Minibinder design against a UPF0033 domain-containing protein

The target is a UPF0033 domain-containing protein from the TACK group.

Target sequence, possibly one domain of the protein: MRRNTRFIDLRGQKSPFALIRIAKEVKKAKPDEILEFLVDDPETVDEVSPWSERTGNKIISMKKEDSSWIIRIRRRS

Starting binder sequence: RSEFESVAALMAKMAKLLGLSLDPVEEFSKYSSSESKDLIRRLQDYLISALADLGIDSEEELENVDEETAAEMREVYNELVELIKEYNQ

Backbone model:
């Protein structure tokens, strides 16, 4: 059995472009699809939670590893 | 004088610069309320969605527009960021 989780590496991208890329990829995803983003911009990390709440997408997990964050987001239904 | 009018004007300016067919007043009328504490974030989300639709999702894509348009887009974004910082304080 395979997980259909897409991984998008956004290290080196700053706000707002990292969040714009997240929004673009989530829009392209299927309903309820889970995407994984690797982010190293602290401003983007602060922005993604409020963005997800207002757009109806759900943050499944957010883990910090060294200077990066691994953020898993489920596209709304 | 409201923060909503300032952000809506910036959003309309950005839409015109990008050639978008959008009406920020109509889009935000269902989100505007007297209790909206994060109206600026709602308008930011709208801008982010519009830029994603246009594929302007990196600094490289911004460099592919003419210099005058890029300067105006940066100015609009910087003003939104400043408003968001005031909201977070």
């Amino acid at each position: 059995m395979r997980r259909n989780t897409r991984f998008i590496d956004l290290r080196g991208q700053k706000s707002p472009f990292a969040l714009i890329r997240i929004a673009k990829e989530v829009k392209k995803a299927k309903p309820d699809e889970i995407l994984e983003f690797l982010v190293d911009d602290p401003e983007t990390v602060d922005e993604v939670s409020p963005w997800s709440e207002r757009t109806g997408n759900k943050i499944i997990s957010m883990k910090k590893e060294d200077s990066s964050w691994i953020i898993r987001i489920r596209r709304r239904s | 004088r409201s923060e909503f009018e300032s952000v809506a004007a910036l959003m309309a300016k950005m839409a015109k610069l990008l050639g978008l067919s959008l009406d920020p007043v109509e889009e935000f009328s269902k989100y505007s309320s007297s209790e909206s504490k994060d109206l600026i974030r709602r308008l930011q989300d709208y801008l982010i969605s519009a830029l994603a639709d246009l594929g302007i999702d990196s600094e490289e894509e911004l460099e592919n527009v003419d210099e005058e348009t890029a300067a105006e887009m940066r100015e609009v974004y910087n003003e939104l960021v400043e408003l968001i910082k005031e909201y977070n304080q």

All structures and outcomes here are computed predictions, and none comes from an assay.

In round 1, swapping binder isoleucine 56 to glutamate is predicted to leave a weaker binder. In the parent sequence, the best design so far, this loop residue grazes target Phe17 and Ile20. The variant has no reliable docked position, perhaps because a charge is poorly suited to these nonpolar neighbours.

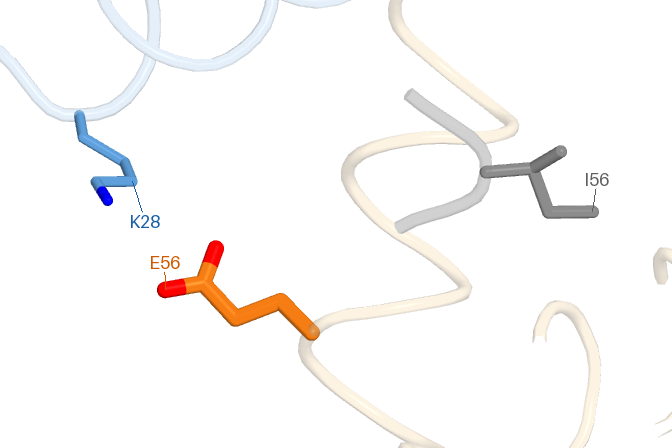
Isoleucine 56 to glutamate, overlaid on the parent pose near target Lys28, with the old side chain gray, the new one orange and target residues blue. These views use one predicted model apiece and draw its polar contacts as dashes; the text goes by what most predictions agree on, which may be fewer bonds.

Round 2 changes binder serine 58 to glycine, and predicted affinity decreases. Ser58 only brushes target Phe17, yet the modelled placement becomes uncertain. Glycine may make the loop too flexible.

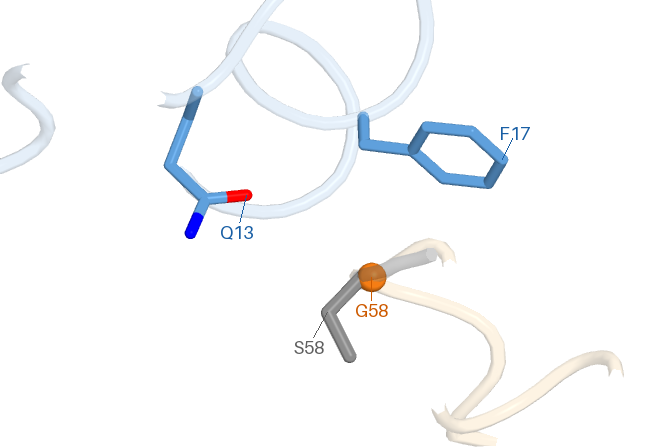
Serine 58 to glycine, with target Gln13 and Phe17.

For round 3, the prediction is that changing binder isoleucine 56 to threonine and glutamate 59 to alanine weakens binding. Glu59, in helix 4, rests against target Phe17, which Ile56 also skims. Both replacements offer that ring less surface, which could explain why no clear pose emerges.

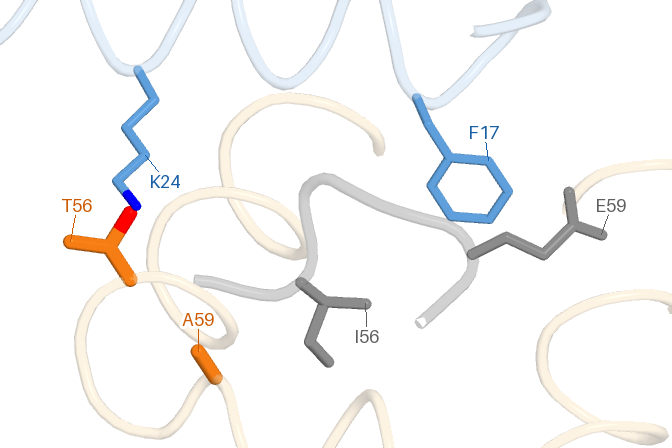
Isoleucine 56 to threonine and glutamate 59 to alanine, overlaid on the parent pose with target Phe17 and Lys24.

In round 4, swapping binder glutamate 5 to arginine and aspartate 57 to threonine gives a much stronger predicted binder, which becomes the parent sequence. Neither residue at position 5, in helix 1, holds a steady target contact. In the loop, Thr57 keeps the packing against target Ile20, Arg21 and Lys24 but gives up the salt bridge to Lys24. Binder Leu10 takes over from Tyr77 in packing against target Pro16. Threonine may suit Ile20 better than a charge does, but the two changes' contributions cannot be separated.

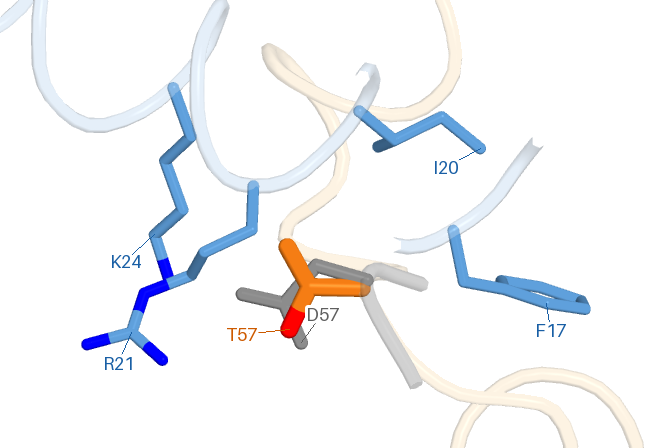
Aspartate 57 to threonine, with target Phe17, Ile20, Arg21 and Lys24.

Round 5 changes binder glutamine 44 to histidine, and predicted affinity falls sharply. Gln44, in helix 3, hydrogen bonds to target Glu47, whereas histidine merely grazes target Leu19. Losing that bond is a plausible cost in this parent.

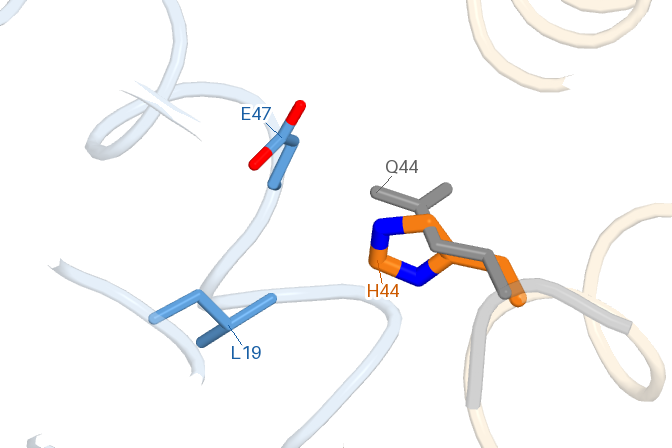
Glutamine 44 to histidine, with target Leu19 and Glu47.

In round 6, changing binder leucine 39 to glycine is expected to weaken binding greatly. Leu39 has no steady target contact, so the interface does not explain why docking becomes unreliable. Glycine may destabilize helix 3, which carries much of the binding surface.

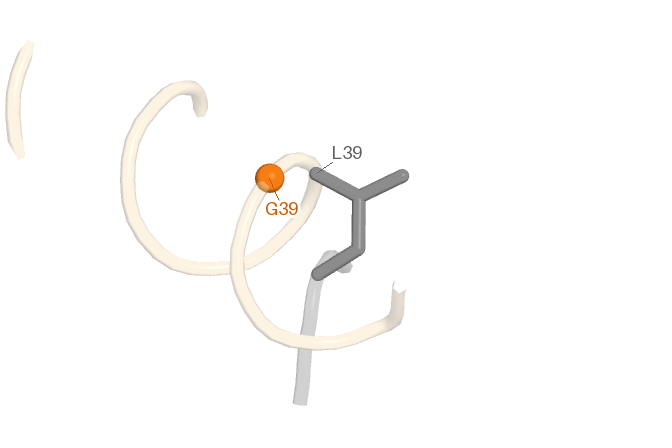
Leucine 39 to glycine, with no target residue close enough to draw.

In round 7, swapping binder alanine 52 to aspartate and glycine 55 to tryptophan leaves a far weaker predicted binder. Ala52, in helix 3, fits against target Ala23 and Lys24, and Gly55 in the loop just reaches Lys24. The variant finds no dependable pose, possibly because a charge or a large ring cannot fit where these small residues sit.

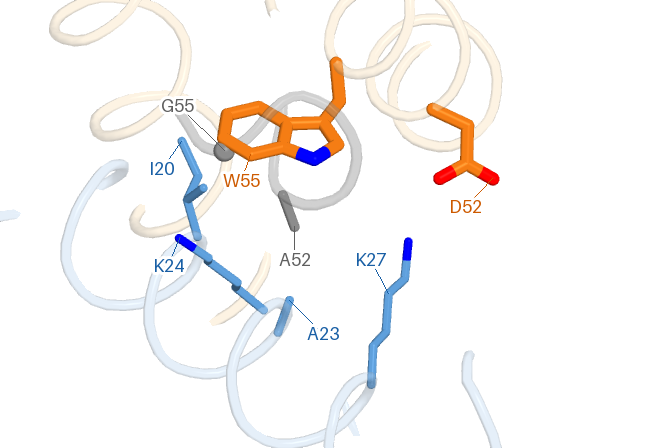
Alanine 52 to aspartate and glycine 55 to tryptophan, overlaid on the parent pose with target Ile20, Ala23, Lys24 and Lys27.

Round 8 changes binder alanine 52 to tyrosine and isoleucine 56 to valine, and computed affinity drops steeply. Docking is again uncertain. Tyrosine may crowd target Ala23 and Lys24, while valine shortens a side chain that only just reaches target Ile20. Either could be responsible.

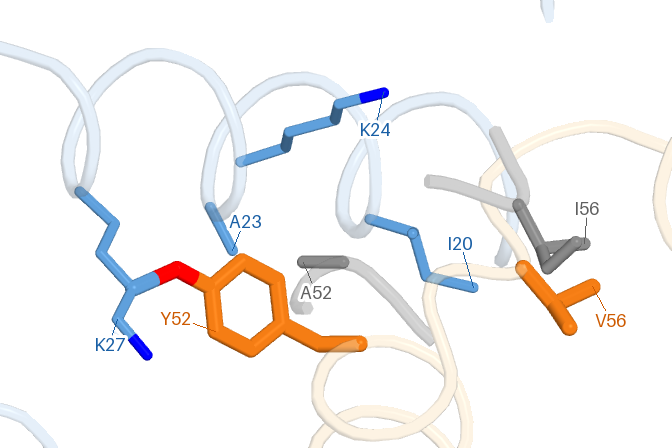
Alanine 52 to tyrosine and isoleucine 56 to valine, with target Ile20, Ala23, Lys24 and Lys27.

For round 9, the prediction is that changing binder serine 6 to isoleucine and glutamate 59 to methionine leaves binding about the same. Ser6, in helix 1, lightly touches target Ser15, Pro16 and Glu47, while Ile6 settles against Pro16. Met59 meets target Phe17 as glutamate does, suggesting that this contact needs no charge. The parent sequence stays.

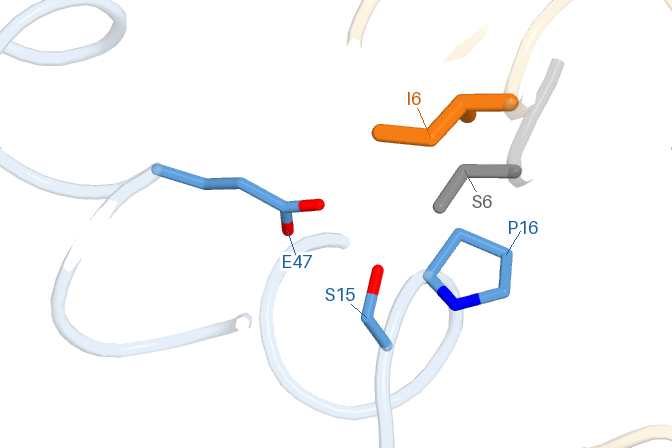
Serine 6 to isoleucine, with target Ser15, Pro16 and Glu47.

In round 10, swapping binder serine 6 to aspartate and serine 49 to glutamine is predicted to leave a much weaker binder, and its placement is unclear. Aspartate would bring a negative charge near target Glu47. Glutamine may be too long to preserve the hydrogen bonding between Ser49, in helix 3, and target Lys27.

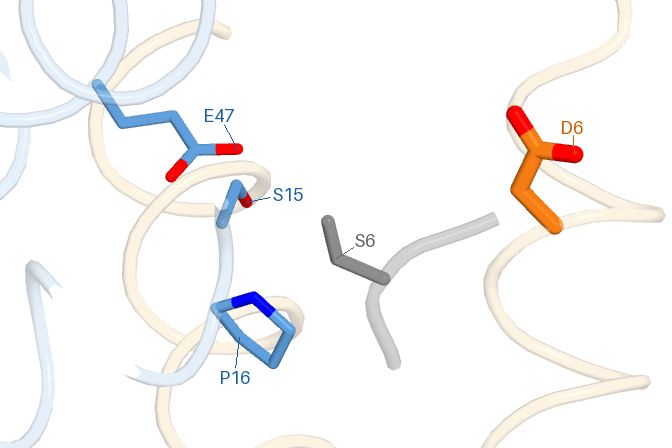
Serine 6 to aspartate, overlaid on the parent pose with target Ser15, Pro16 and Glu47.

Round 11 changes binder leucine 10 to tyrosine and isoleucine 48 to leucine, and modelled affinity decreases greatly. Leu10 lies against target Pro16 and Phe17, and Ile48, in helix 3, against target Leu19 and Ile20. No reliable pose remains, which suggests that at least one of these nonpolar sites is sensitive to side-chain shape.

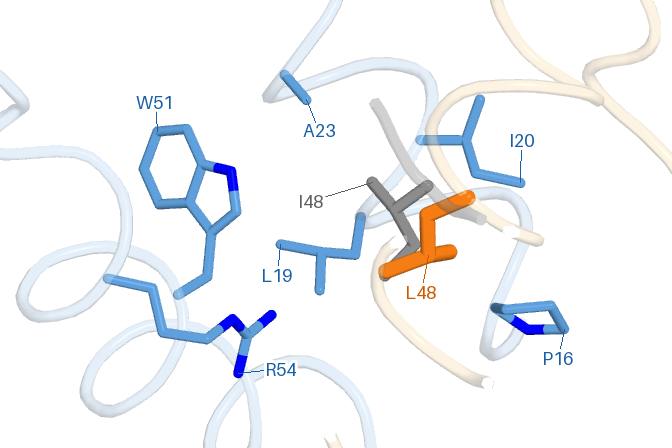
Isoleucine 48 to leucine, with target Pro16, Leu19, Ile20, Ala23, Trp51 and Arg54.

In round 12, changing binder arginine 5 to asparagine and glutamine 44 to histidine is expected to weaken binding severely. Position 5 still has no steady contact, and His44 again loses the hydrogen bond to target Glu47. The binder shifts, with its Tyr77 replacing Leu10 against target Pro16. Histidine alone does comparable harm in this parent, so little is learned about asparagine.

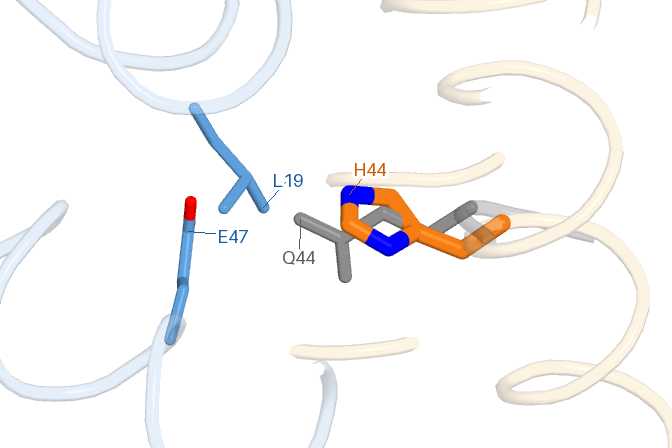
Glutamine 44 to histidine, with target Leu19 and Glu47.

In round 13, swapping binder serine 6 to asparagine and leucine 62 to proline leaves a far weaker predicted binder with no settled pose. Both original residues make only light contact, Ser6 around target Pro16 and Leu62 with target Phe17. Proline could disrupt helix 4, though asparagine may also contribute.

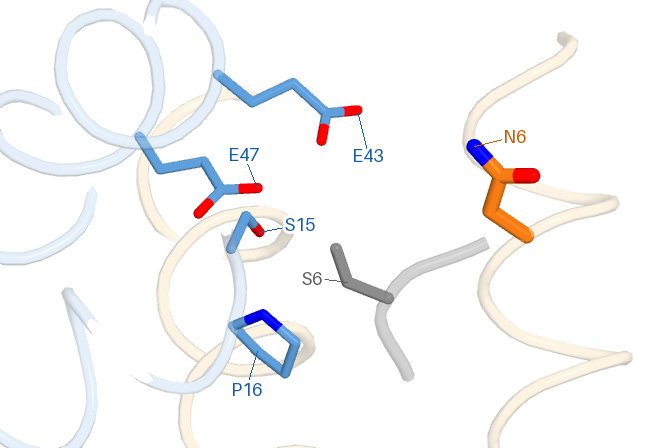
Serine 6 to asparagine, overlaid on the parent pose with target Ser15, Pro16, Glu43 and Glu47.

Round 14 changes binder glycine 55 to asparagine, and predicted affinity falls a long way. The faint contact with target Lys24 hardly explains why docking becomes uncertain. The loop may need glycine's backbone freedom or lack room for a side chain, and either would fit the tryptophan variant too.

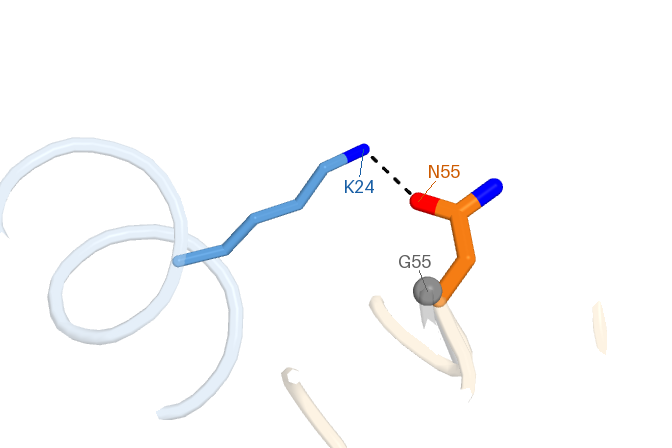
Glycine 55 to asparagine, with target Lys24.

For round 15, the prediction is that changing binder arginine 42 to phenylalanine and leucine 51 to glutamate greatly weakens binding. Both sit in helix 3, where Arg42 skims target Arg54 and Leu51 packs against target Ile20. The variant cannot be placed reliably. A charge against Ile20 is a likely cause, although neither change is tested alone.

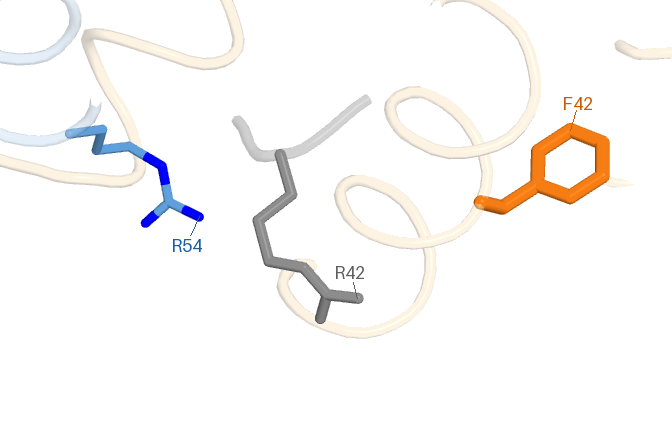
Arginine 42 to phenylalanine, overlaid on the parent pose with target Arg54.

In round 16, swapping binder isoleucine 48 to phenylalanine gives a much weaker predicted binder. The ring keeps contact with target Leu19 and Ile20 and also reaches Pro16, but the binder shifts. Its Ser49 loses a hydrogen bond to target Lys27, and its Ala52 leaves target Ala23. The extra bulk seems to displace helix 3, costing more than it adds.

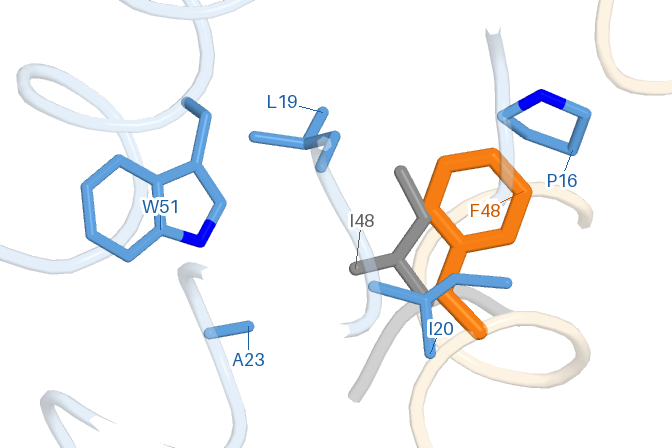
Isoleucine 48 to phenylalanine, with target Pro16, Leu19, Ile20, Ala23 and Trp51.

Round 17 changes binder serine 58 to threonine and glutamate 59 to proline, and predicted affinity increases, making this the parent sequence. Thr58 still brushes target Phe17 and Pro59 still packs against it. Elsewhere, binder Ser6 gains a hydrogen bond to target Glu43, and binder Ala52 gains contact with target Lys27. The pair may stiffen the junction between the loop and helix 4, but neither can be credited alone.

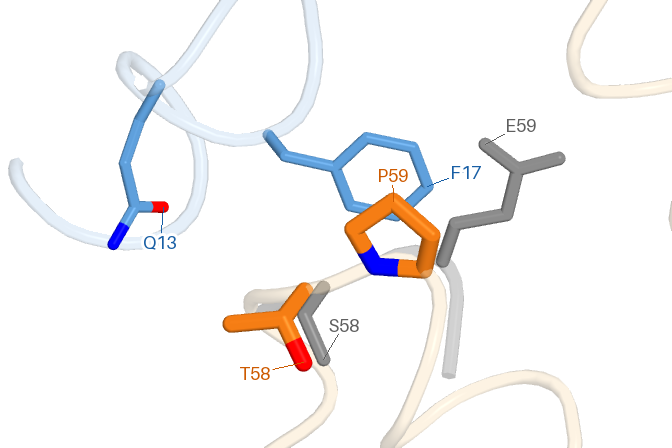
Serine 58 to threonine and glutamate 59 to proline, with target Gln13 and Phe17.

In round 18, changing binder glutamine 44 to histidine is expected to strengthen binding, and the change is kept. In this parent Gln44 only grazes target Leu19 and Glu47, as does His44, so there is no longer a hydrogen bond to lose. That may explain the reversal from round 5. New contacts appear in binder helix 1: Ser2 meets target Glu47, Arg5 forms a salt bridge with target Glu43, and Ser6 packs against target Pro16. Binder Ser6 loses its bond to Glu43, and binder Ser49 its backbone bond to target Lys27.

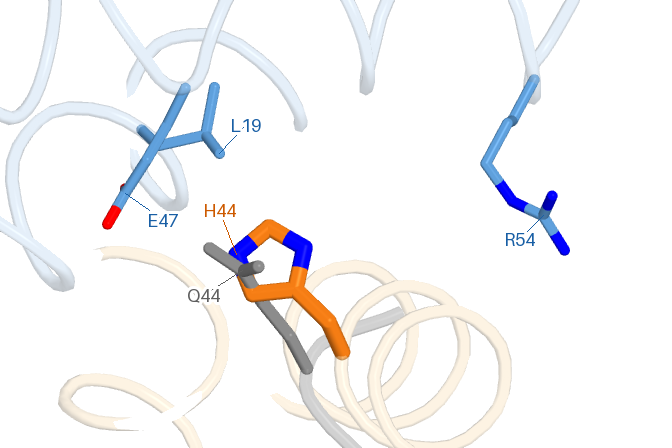
Glutamine 44 to histidine, with target Leu19, Glu47 and Arg54.

The best design carries Arg5, His44, Thr57, Thr58 and Pro59. It has a confidently modelled interface and is predicted to bind far better than the starting binder.

Final binder sequence: RSEFRSVAALMAKMAKLLGLSLDPVEEFSKYSSSESKDLIRRLHDYLISALADLGITTPEELENVDEETAAEMREVYNELVELIKEYNQ

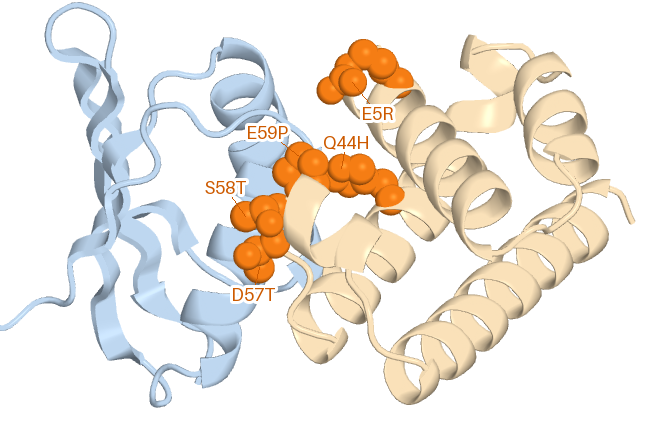
The final complex, with the target pale blue, the binder pale orange and side chains that differ from the start as orange spheres.

The predictions favor closely fitted, mostly nonpolar side chains over target Pro16, Phe17, Leu19, Ile20 and Ala23. Binder Leu10, Pro59 and Leu62 cover the Pro16 and Phe17 end, while Ile48, Leu51 and Thr57 surround Ile20, and small Ala52 sits against Ala23. Polar partners line the edges: binder Asp45 pairs with target Arg54, Ser49 and Asp53 with target Lys27, Arg5 with target Glu43, and Ser2 and Ser6 with target Glu47.

They disfavor extra bulk at binder position 48, a charge at 56, replacing Gly55, and glycine at 39 or 58. Paired changes also caution against enlarging Ala52, putting an acid at 6 or 51, and proline at 62. Histidine at 44 is favored only in the parent where glutamine has already lost its hydrogen bond, so a rejected change can be worth retrying once the surrounding contacts have moved.